# Mutations in a minibinder against an Apibacter adventoris DUF4252 domain-containing protein

Target sequence: MNRKCLLLTLFLLGFIISGYSQDKLFDKFAHKNEVTSISVSKFLLKMIPDFDKQGIYISKVSDKIESAQMLYTSDKSLAKRMKKQTNKYATNKDYEAVFNRTHDTFSPSTFIKKDPDNKQYIDQTILFFDKGNHFFLIRIDGDNLTLEDVKNLLNK

Starting binder, 93 residues: DAEDRQAAKIIKIFRAFGYPPPEILRRVKKAFKKLKKQPKTPETRAAKRILARMYRRLNKDGDDEDDDLEEYAEENGIDPDDDDRRRRRRRRR

Predicted structure:
């Protein structure tokens, strides 16, 4: 009796812990003083422009985006840490690199996570890019987003 | 307040991308027009309030007014800054 109640409690705690850890990369940096963090609902995403010079075209996929989180910093050393941690995080999780021909010279700046239950769909896309001394880390939460949609996001 | 801080942060990010305030304001107006056609939910109401706060921050001088956003901001207590508030209350007509 008591051991079965304990096992049920451990299952519930495991579910809560798993849900909490989903945004650990972004939570690591979102609270730093040098970082500006916004969470954007799908209703505000349509206001965000395309980043033509960075080869990122959000308007091509905006109808398939449920939400996004955007981190911004002008601190170059912090930005290097953010990119390094992003690459480590993606390598240690179920992310796949997608090379952007326009901007990827030495390491990937785009990572996708497929829906584990329906691998034709992309649950998340993580983007790291810069404009001069302005550095951006973006997580896009997809709704029925496909690999073709991600390719359109990264191509003219 | 949290929504005002988010409005300021969104503007900061747009400025970091190199978009001048008039361009951001045009996008705010367009987004609000589309959002008025959406069902009234807690999420759409929050988005409208954030857009109204961005409008107030971007149109402090009143050079580029939008009647719908002015009305929405007034109805929701999203006021001009303190100097404008003091000027409005000083005299009778």
């Amino acid at each position: 009796m008591n051991r079965k109640c304990l096992l049920l409690t451990l299952f519930l705690l495991g579910f809560i812990i798993s849900g909490y850890s989903q945004d650990k990369l972004f939570d690591k940096f979102a609270h730093k003083n040098e970082v500006t963090s916004i969470s954007v609902s799908k209703f505000l995403l349509k206001m965000i422009p395309d980043f033509d010079k960075q080869g990122i075209y959000i308007s091509k996929v905006s109808d398939k985006i449920e939400s996004a989180q955007m981190l911004y910093t002008s601190d170059k050393s912090l930005a290097k840490r953010m990119k390094k941690q992003t690459n480590k995080y993606a390598t240690n999780k179920d992310y796949e690199a997608v090379f952007n021909r326009t901007h990827d010279t030495f390491s990937p700046s785009t990572f996708i996570k497929k829906d584990p239950d329906n691998k034709q769909y992309i649950d998340q896309t993580i983007l790291f890019f810069d404009k001069g001394n302005h550095f951006f880390l973006i997580r896009i939460d997809g709704d029925n987003l496909t690999l073709e949609d991600v390719k359109n996001l990264l191509n003219k | 307040d949290a929504e005002d801080r988010q409005a300021a942060k969104i503007i900061k990010i747009f400025r970091a991308f190199g978009y001048p305030p008039p361009e951001i304001l045009r996008r705010v107006k367009k987004a609000f027009k589309k959002l008025k056609k959406q069902p009234k939910t807690p999420e759409t109401r929050a988005a409208k309030r954030i857009l109204a706060r961005m409008y107030r921050r971007l149109n402090k001088d009143g050079d580029d007014e939008d009647d719908d956003l002015e009305e929405y901001a007034e109805e929701n207590g999203i006021d001009p800054d303190d100097d404008d508030r003091r000027r409005r209350r000083r005299r009778r007509r």

The target site combined a strand surface (Thr36 to Val40, Met70, Tyr72, Phe136), a helix (Phe43, Leu44, Met47) and a loop (Ile48 to Phe51). The binder's first helix lay across the strands and reached the loop, while its second and third helices met the target helix. Every structure and binding effect described here is a computational prediction, not a measurement.

## Ile13Val and Ala16Asp

The Ile13Val, Ala16Asp design was predicted to bind far more weakly than the start. In the first helix, valine gave up isoleucine's packing against target Thr36, Ile38, Met70 and Tyr72, reaching only Phe136. Aspartate hydrogen-bonded to target Tyr72 but brought charge to an aromatic patch, a plausible further cost.

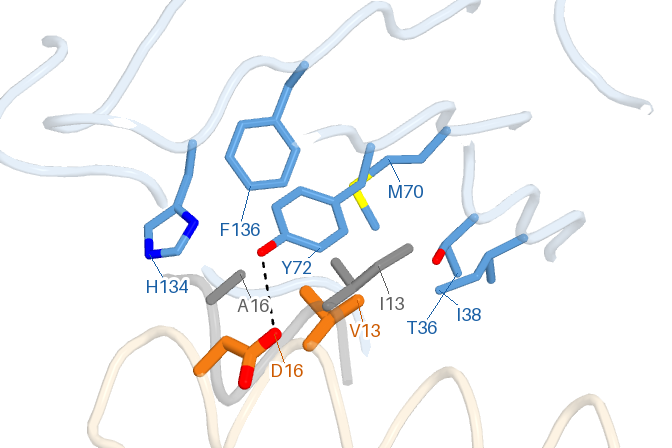
Ile13Val and Ala16Asp (old side chains gray, new orange) are shown with target residues in blue, including Ile38, Tyr72 and Phe136. Here and below, any dashes link polar atoms that lie close in one sampled model; the text goes by what most predictions agree on, which may be fewer bonds.

## Ala47Arg and Leu51Tyr

The modeled complex suggested that Ala47Arg with Leu51Tyr left binding about unchanged from the start. In the third helix, arginine hydrogen-bonded to the target Phe43 backbone and tyrosine rested on target Met47. Both positions left target Leu44, which the first helix picked up as the pose shifted.

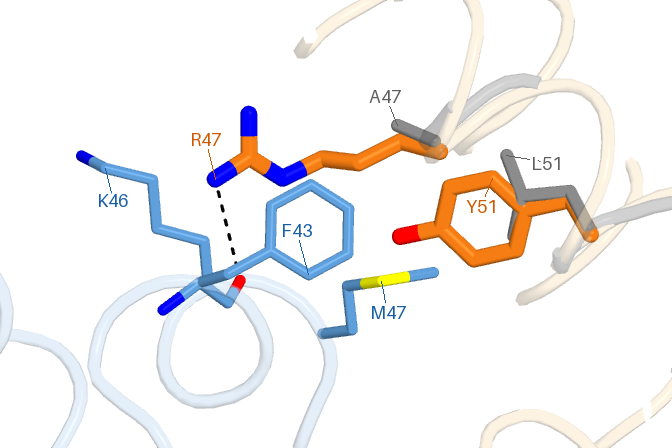
Ala47Arg and Leu51Tyr appear beside target Phe43, Lys46 and Met47, with the old binder laid onto the new pose.

## Gly18Trp, Arg27Leu and Ala47Leu

Set against the start, the Gly18Trp, Arg27Leu, Ala47Leu design was a far weaker predicted binder. No reliable pose emerged, so contacts could not explain the loss. Tryptophan may have fitted poorly in place of a loop glycine near target Lys131.

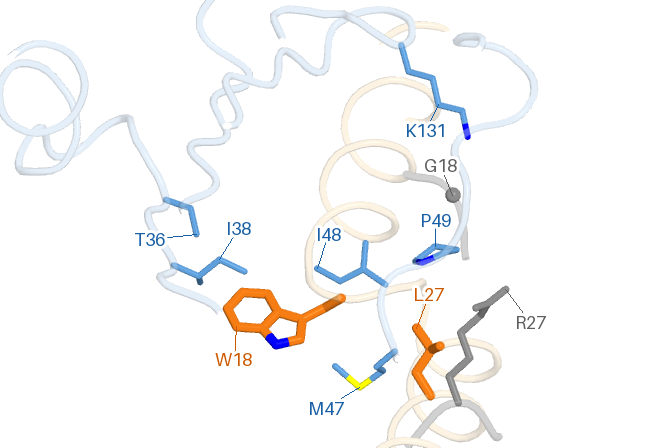
Gly18Trp and Arg27Leu are laid onto the earlier pose near target Met47, Pro49 and Lys131.

## Ile13Gln, Phe17Leu and Arg27Ala

With Ile13Gln, Phe17Leu and Arg27Ala, predicted binding deteriorated greatly from the start. This design could not be placed with confidence either. A polar group facing target Ile38 and Met70, and smaller side chains near target Phe51 and Pro49, may have eroded the hydrophobic interface.

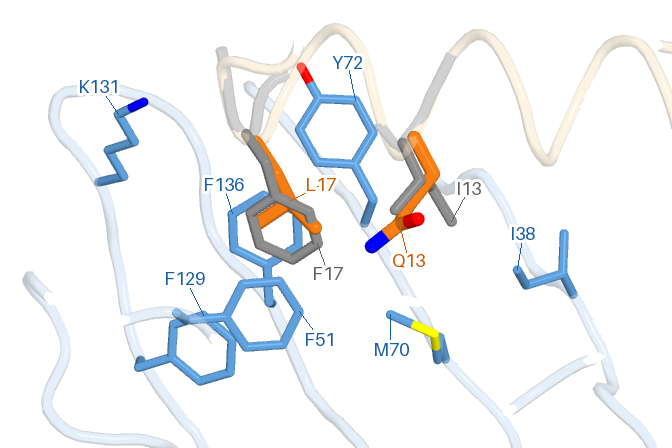
Phe17Leu and Ile13Gln are laid onto the earlier pose near target Ile38, Phe51, Met70 and Phe136.

## Lys9Asn and Phe17Met

The Lys9Asn, Phe17Met design outperformed the start in predicted binding and became the current lead. In the first helix, asparagine kept lysine's contact with target Thr36 and added a hydrogen bond to the target Ser37 backbone. Methionine retained target Phe51 and Phe136, trading Met70, Phe129 and a Lys131 hydrogen bond for Pro49. Either the short amide or methionine's flexibility could have helped.

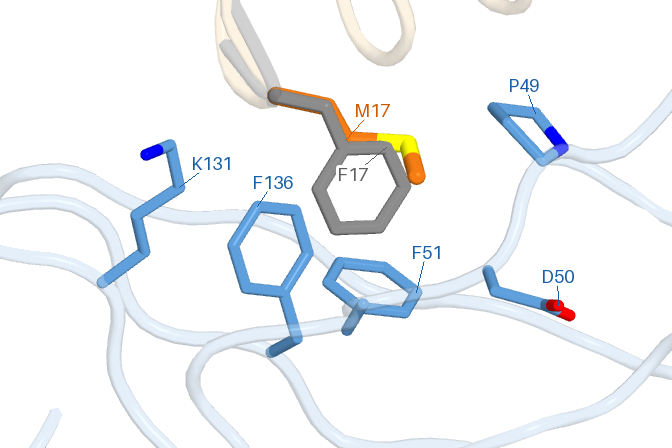
Phe17Met appears among target Pro49, Phe51 and Phe136, with the old binder laid onto the new pose.

## Ile13Val and Ile24Leu

Modeling suggested that Ile13Val with Ile24Leu made little difference to the current lead's binding. Valine kept target Thr36 and Ile38 and exchanged Met70 and Tyr72 for Phe136, apparently enough hydrophobic cover. Binder residue 24 had no lasting target contact in either form.

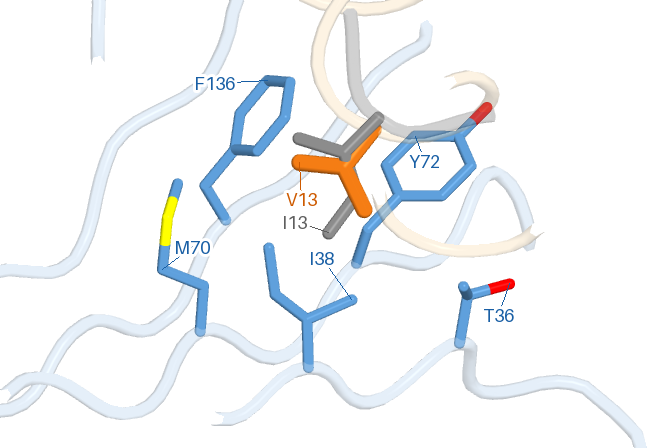
Ile13Val is shown with target Thr36, Ile38, Met70, Tyr72 and Phe136.

## Leu51Ser and Met54Glu

The Leu51Ser, Met54Glu design was a weaker predicted binder than the current lead. The original third-helix pair had covered target Leu44 and Met47, whereas the polar replacements only grazed Met47, probably exposing hydrophobic surface. Binder Arg27 also lost its hydrogen bond to the target Met47 backbone.

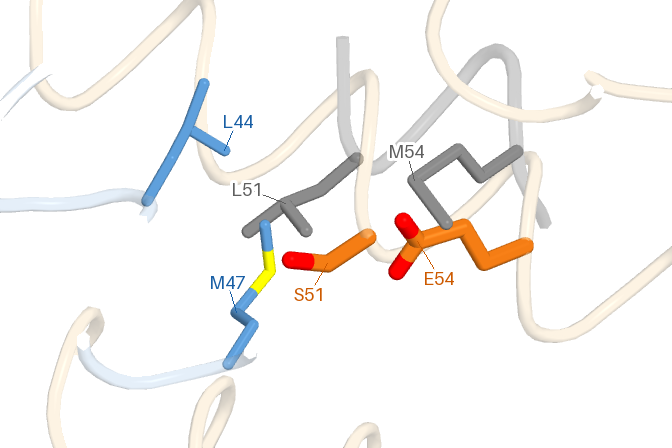
Leu51Ser and Met54Glu are shown with target Leu44 and Met47.

## Ile13Val and Ile50Leu

For Ile13Val with Ile50Leu, binding was expected to stay near the current lead's level. Valine retained only target Ile38, while leucine took over the contact with target Leu44. Valine's repeated tolerance cast suspicion on Ala16Asp in the first design, although the background differed.

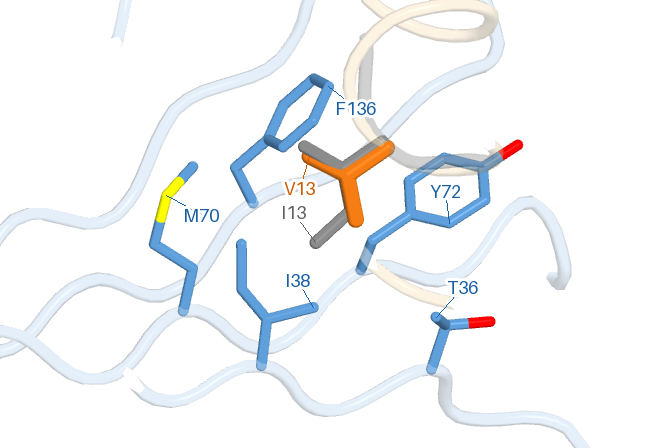
Ile13Val appears near target Thr36, Ile38 and Tyr72.

## Phe14Leu, Pro20Ser and Arg27Ser

The Phe14Leu, Pro20Ser, Arg27Ser design underperformed the current lead in computed binding. Binder Phe14 had spanned target Met47, Ile48 and Pro49, but leucine met only Phe51. Binder Ser27 lost arginine's hydrogen bond and its packing on target Pro49, and loop residue 20 made no steady contact. A looser hold on the target loop was the likely cost.

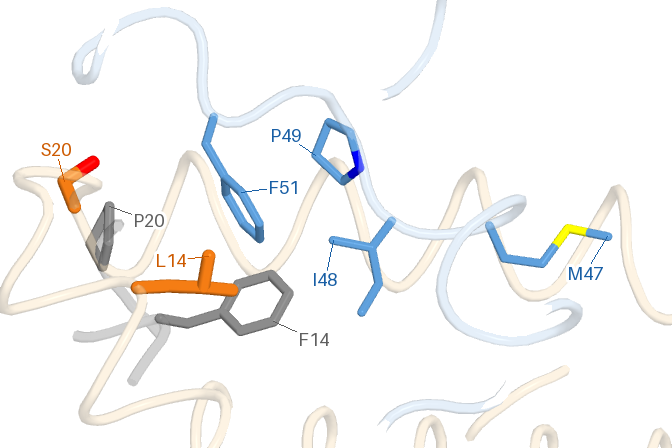
Phe14Leu and Pro20Ser are shown with target Met47, Ile48, Pro49 and Phe51.

## Met17Gln, Arg27Gln and Ala47Asn

The model suggested that Met17Gln, Arg27Gln and Ala47Asn greatly loosened binding relative to the current lead. Binder Gln17 kept target Phe51 but lost Pro49 and Phe136, and binder Gln27 lacked arginine's hydrogen bond. Asparagine still met target Leu44, but binder Ile50 and Leu51 no longer did. Amides probably suited these nonpolar surfaces poorly.

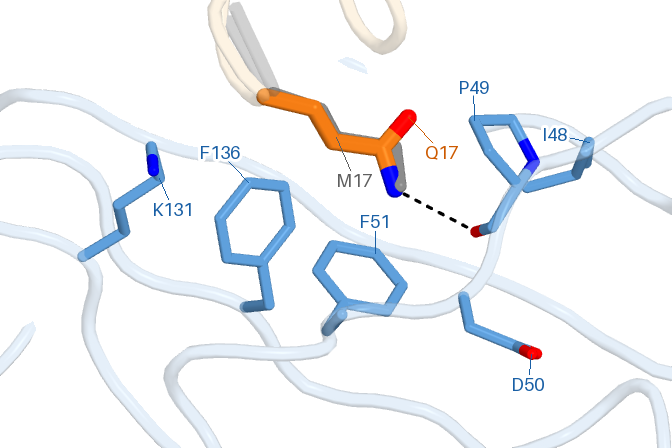
Met17Gln is shown with target Pro49, Phe51 and Phe136.

## Gln38Leu and Ile50Leu

The Gln38Leu, Ile50Leu design was predicted to bind about as well as the current lead. Binder Leu38, in a loop, settled against target Phe43, which glutamine had only brushed, and binder residue 50 stayed on target Leu44. The added hydrophobic contact brought no evident benefit.

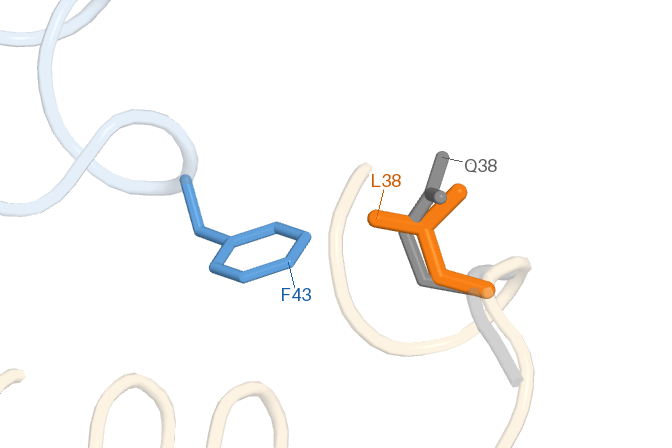
Gln38Leu is shown beside target Phe43.

## Gln6Ser, Met17Tyr and Leu51Ser

With Gln6Ser, Met17Tyr and Leu51Ser, predicted binding remained close to the current lead's. The serines largely withdrew from target Ile38, Ser39, Leu44 and Met47. Tyrosine kept target Phe51 and Phe136 and added hydrogen bonds to target Gln54, Lys131 and the Asp52 and Lys53 backbones. Gains and losses may have canceled.

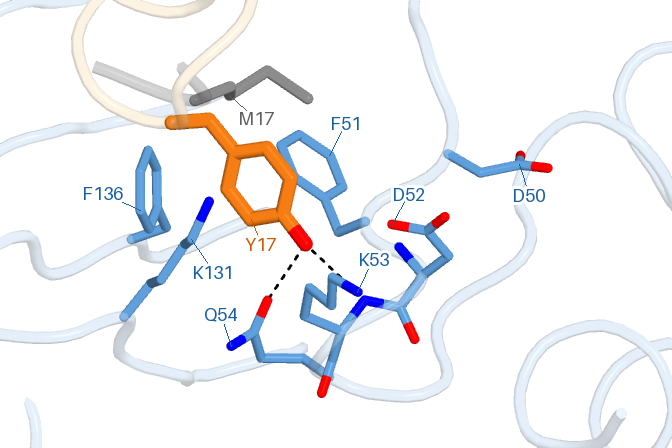
Met17Tyr is shown with target Asp50 through Gln54, Lys131 and Phe136.

## Ile10Phe and Arg27Gly

The Ile10Phe, Arg27Gly design paralleled the current lead in modeled binding. Isoleucine had touched only target Ile38, whereas phenylalanine also reached Val40 and Leu44. Glycine surrendered the second-helix arginine's hold on target Met47 and Pro49, perhaps offsetting the ring's wider coverage.

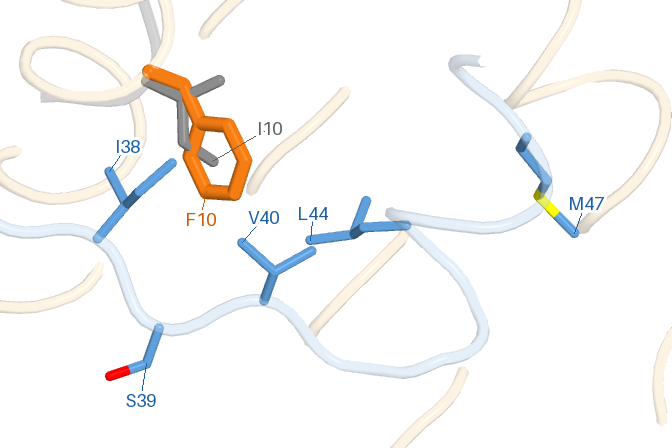
Ile10Phe is shown with target Ile38, Val40, Leu44 and Met47.

## Arg27Ser and Thr44Val

In the modeled complex, Arg27Ser with Thr44Val loosened binding relative to the current lead. Valine preserved threonine's contact with target Phe43, while serine again lost the Met47 hydrogen bond and Pro49 packing. The shortened side chain was the likelier cause, though it was never tested alone.

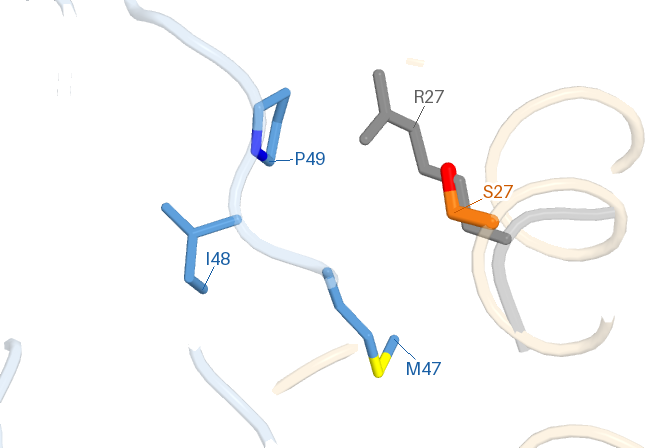
Arg27Ser is shown with target Met47, Ile48 and Pro49.

## Lys12Asn, Asn9Ser and Pro42Val

Set against the current lead, the Asn9Ser, Lys12Asn, Pro42Val design was a weaker predicted binder. Serine lost the hydrogen bond to the target Ser37 backbone, possibly for lack of reach. Binder residue 12 swapped packing on target Thr36 for a hydrogen bond, and residue 42 made no steady contact.

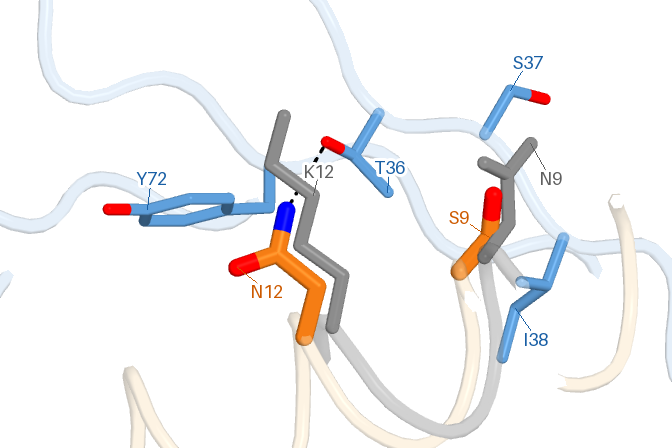
Asn9Ser and Lys12Asn are shown with target Thr36, Ser37, Ile38 and Tyr72.

## Ile10Phe, Leu35Ala and Arg56Leu

With Ile10Phe, Leu35Ala and Arg56Leu, predicted binding improved, and this design became the current lead. Phenylalanine bridged target Ile38 and Val40 to Leu44, Met47 and Ile48, this time with binder Arg27 intact. Alanine gave up target Phe43, and binder residue 56 had no lasting contact. The ring was the most plausible contributor, but no design isolated it.

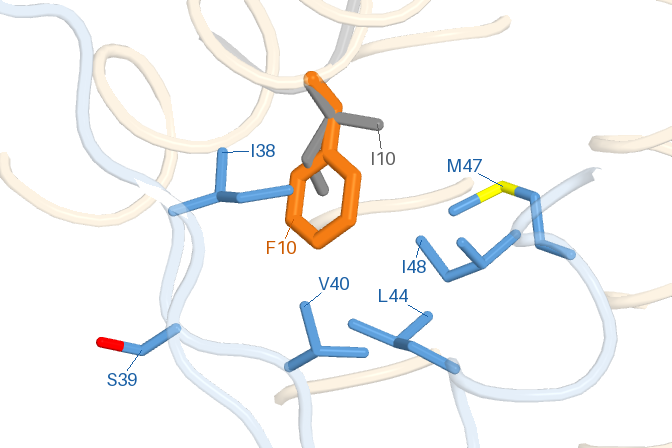
Ile10Phe appears among target Ile38, Val40, Leu44, Met47 and Ile48.

## Ile24Leu and Ile50Leu

The Ile24Leu, Ile50Leu design underperformed the current lead in predicted binding. Neither position changed its own target contacts, yet binder Phe10 lost target Met47 and Ile48, and binder Arg27 lost its hydrogen bond. Each mutation had been tolerated in earlier combinations, so the pairing or the new background may have altered helix packing.

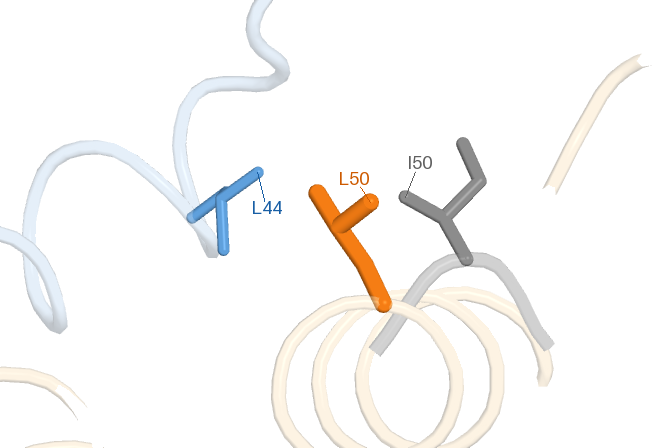
Ile50Leu is shown beside target Leu44.

## Lys9Asn, Ile10Phe, Phe17Met, Leu35Ala and Arg56Leu combined

The best design carried these five mutations. Its interface was modeled with confidence, and its predicted binding was far better than the start's.

Final sequence: DAEDRQAANFIKIFRAMGYPPPEILRRVKKAFKKAKKQPKTPETRAAKRILARMYLRLNKDGDDEDDDLEEYAEENGIDPDDDDRRRRRRRRR

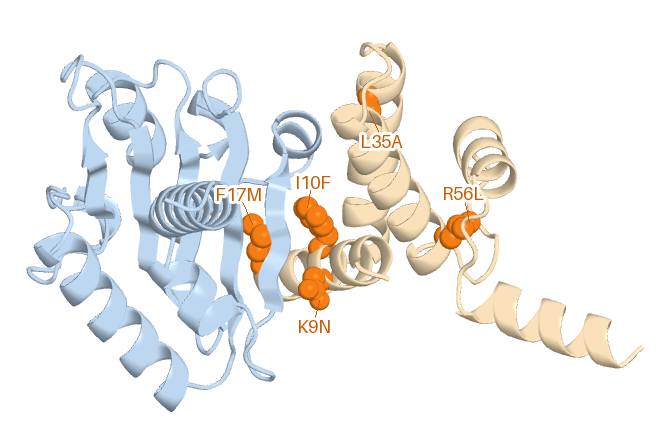
The final complex shows the target in pale blue, the binder in pale orange and the mutated side chains as orange spheres.

The predictions favored an interface carried by the binder's first helix: phenylalanine at 10 between target strand and helix, phenylalanine at 14 against the target loop, isoleucine or valine at 13, and a small nonpolar residue at 16. Position 17 suited methionine, with tyrosine a possible alternative. Beside this hydrophobic core, the amides of Gln6 and Asn9 hydrogen-bonded to the target strand's backbone.

Elsewhere, the predictions favored binder Arg27 reaching the target Met47 backbone, and nonpolar side chains at 50, 51 and 54 covering target Leu44 and Met47. Extra packing on target Phe43 appeared dispensable. Because mutations always came in groups, the warnings are inferences: avoid charge at 16, glutamine at 13 or 17, paired leucines at 24 and 50, and any uncompensated loss of Arg27 or of the third helix's hydrophobic face.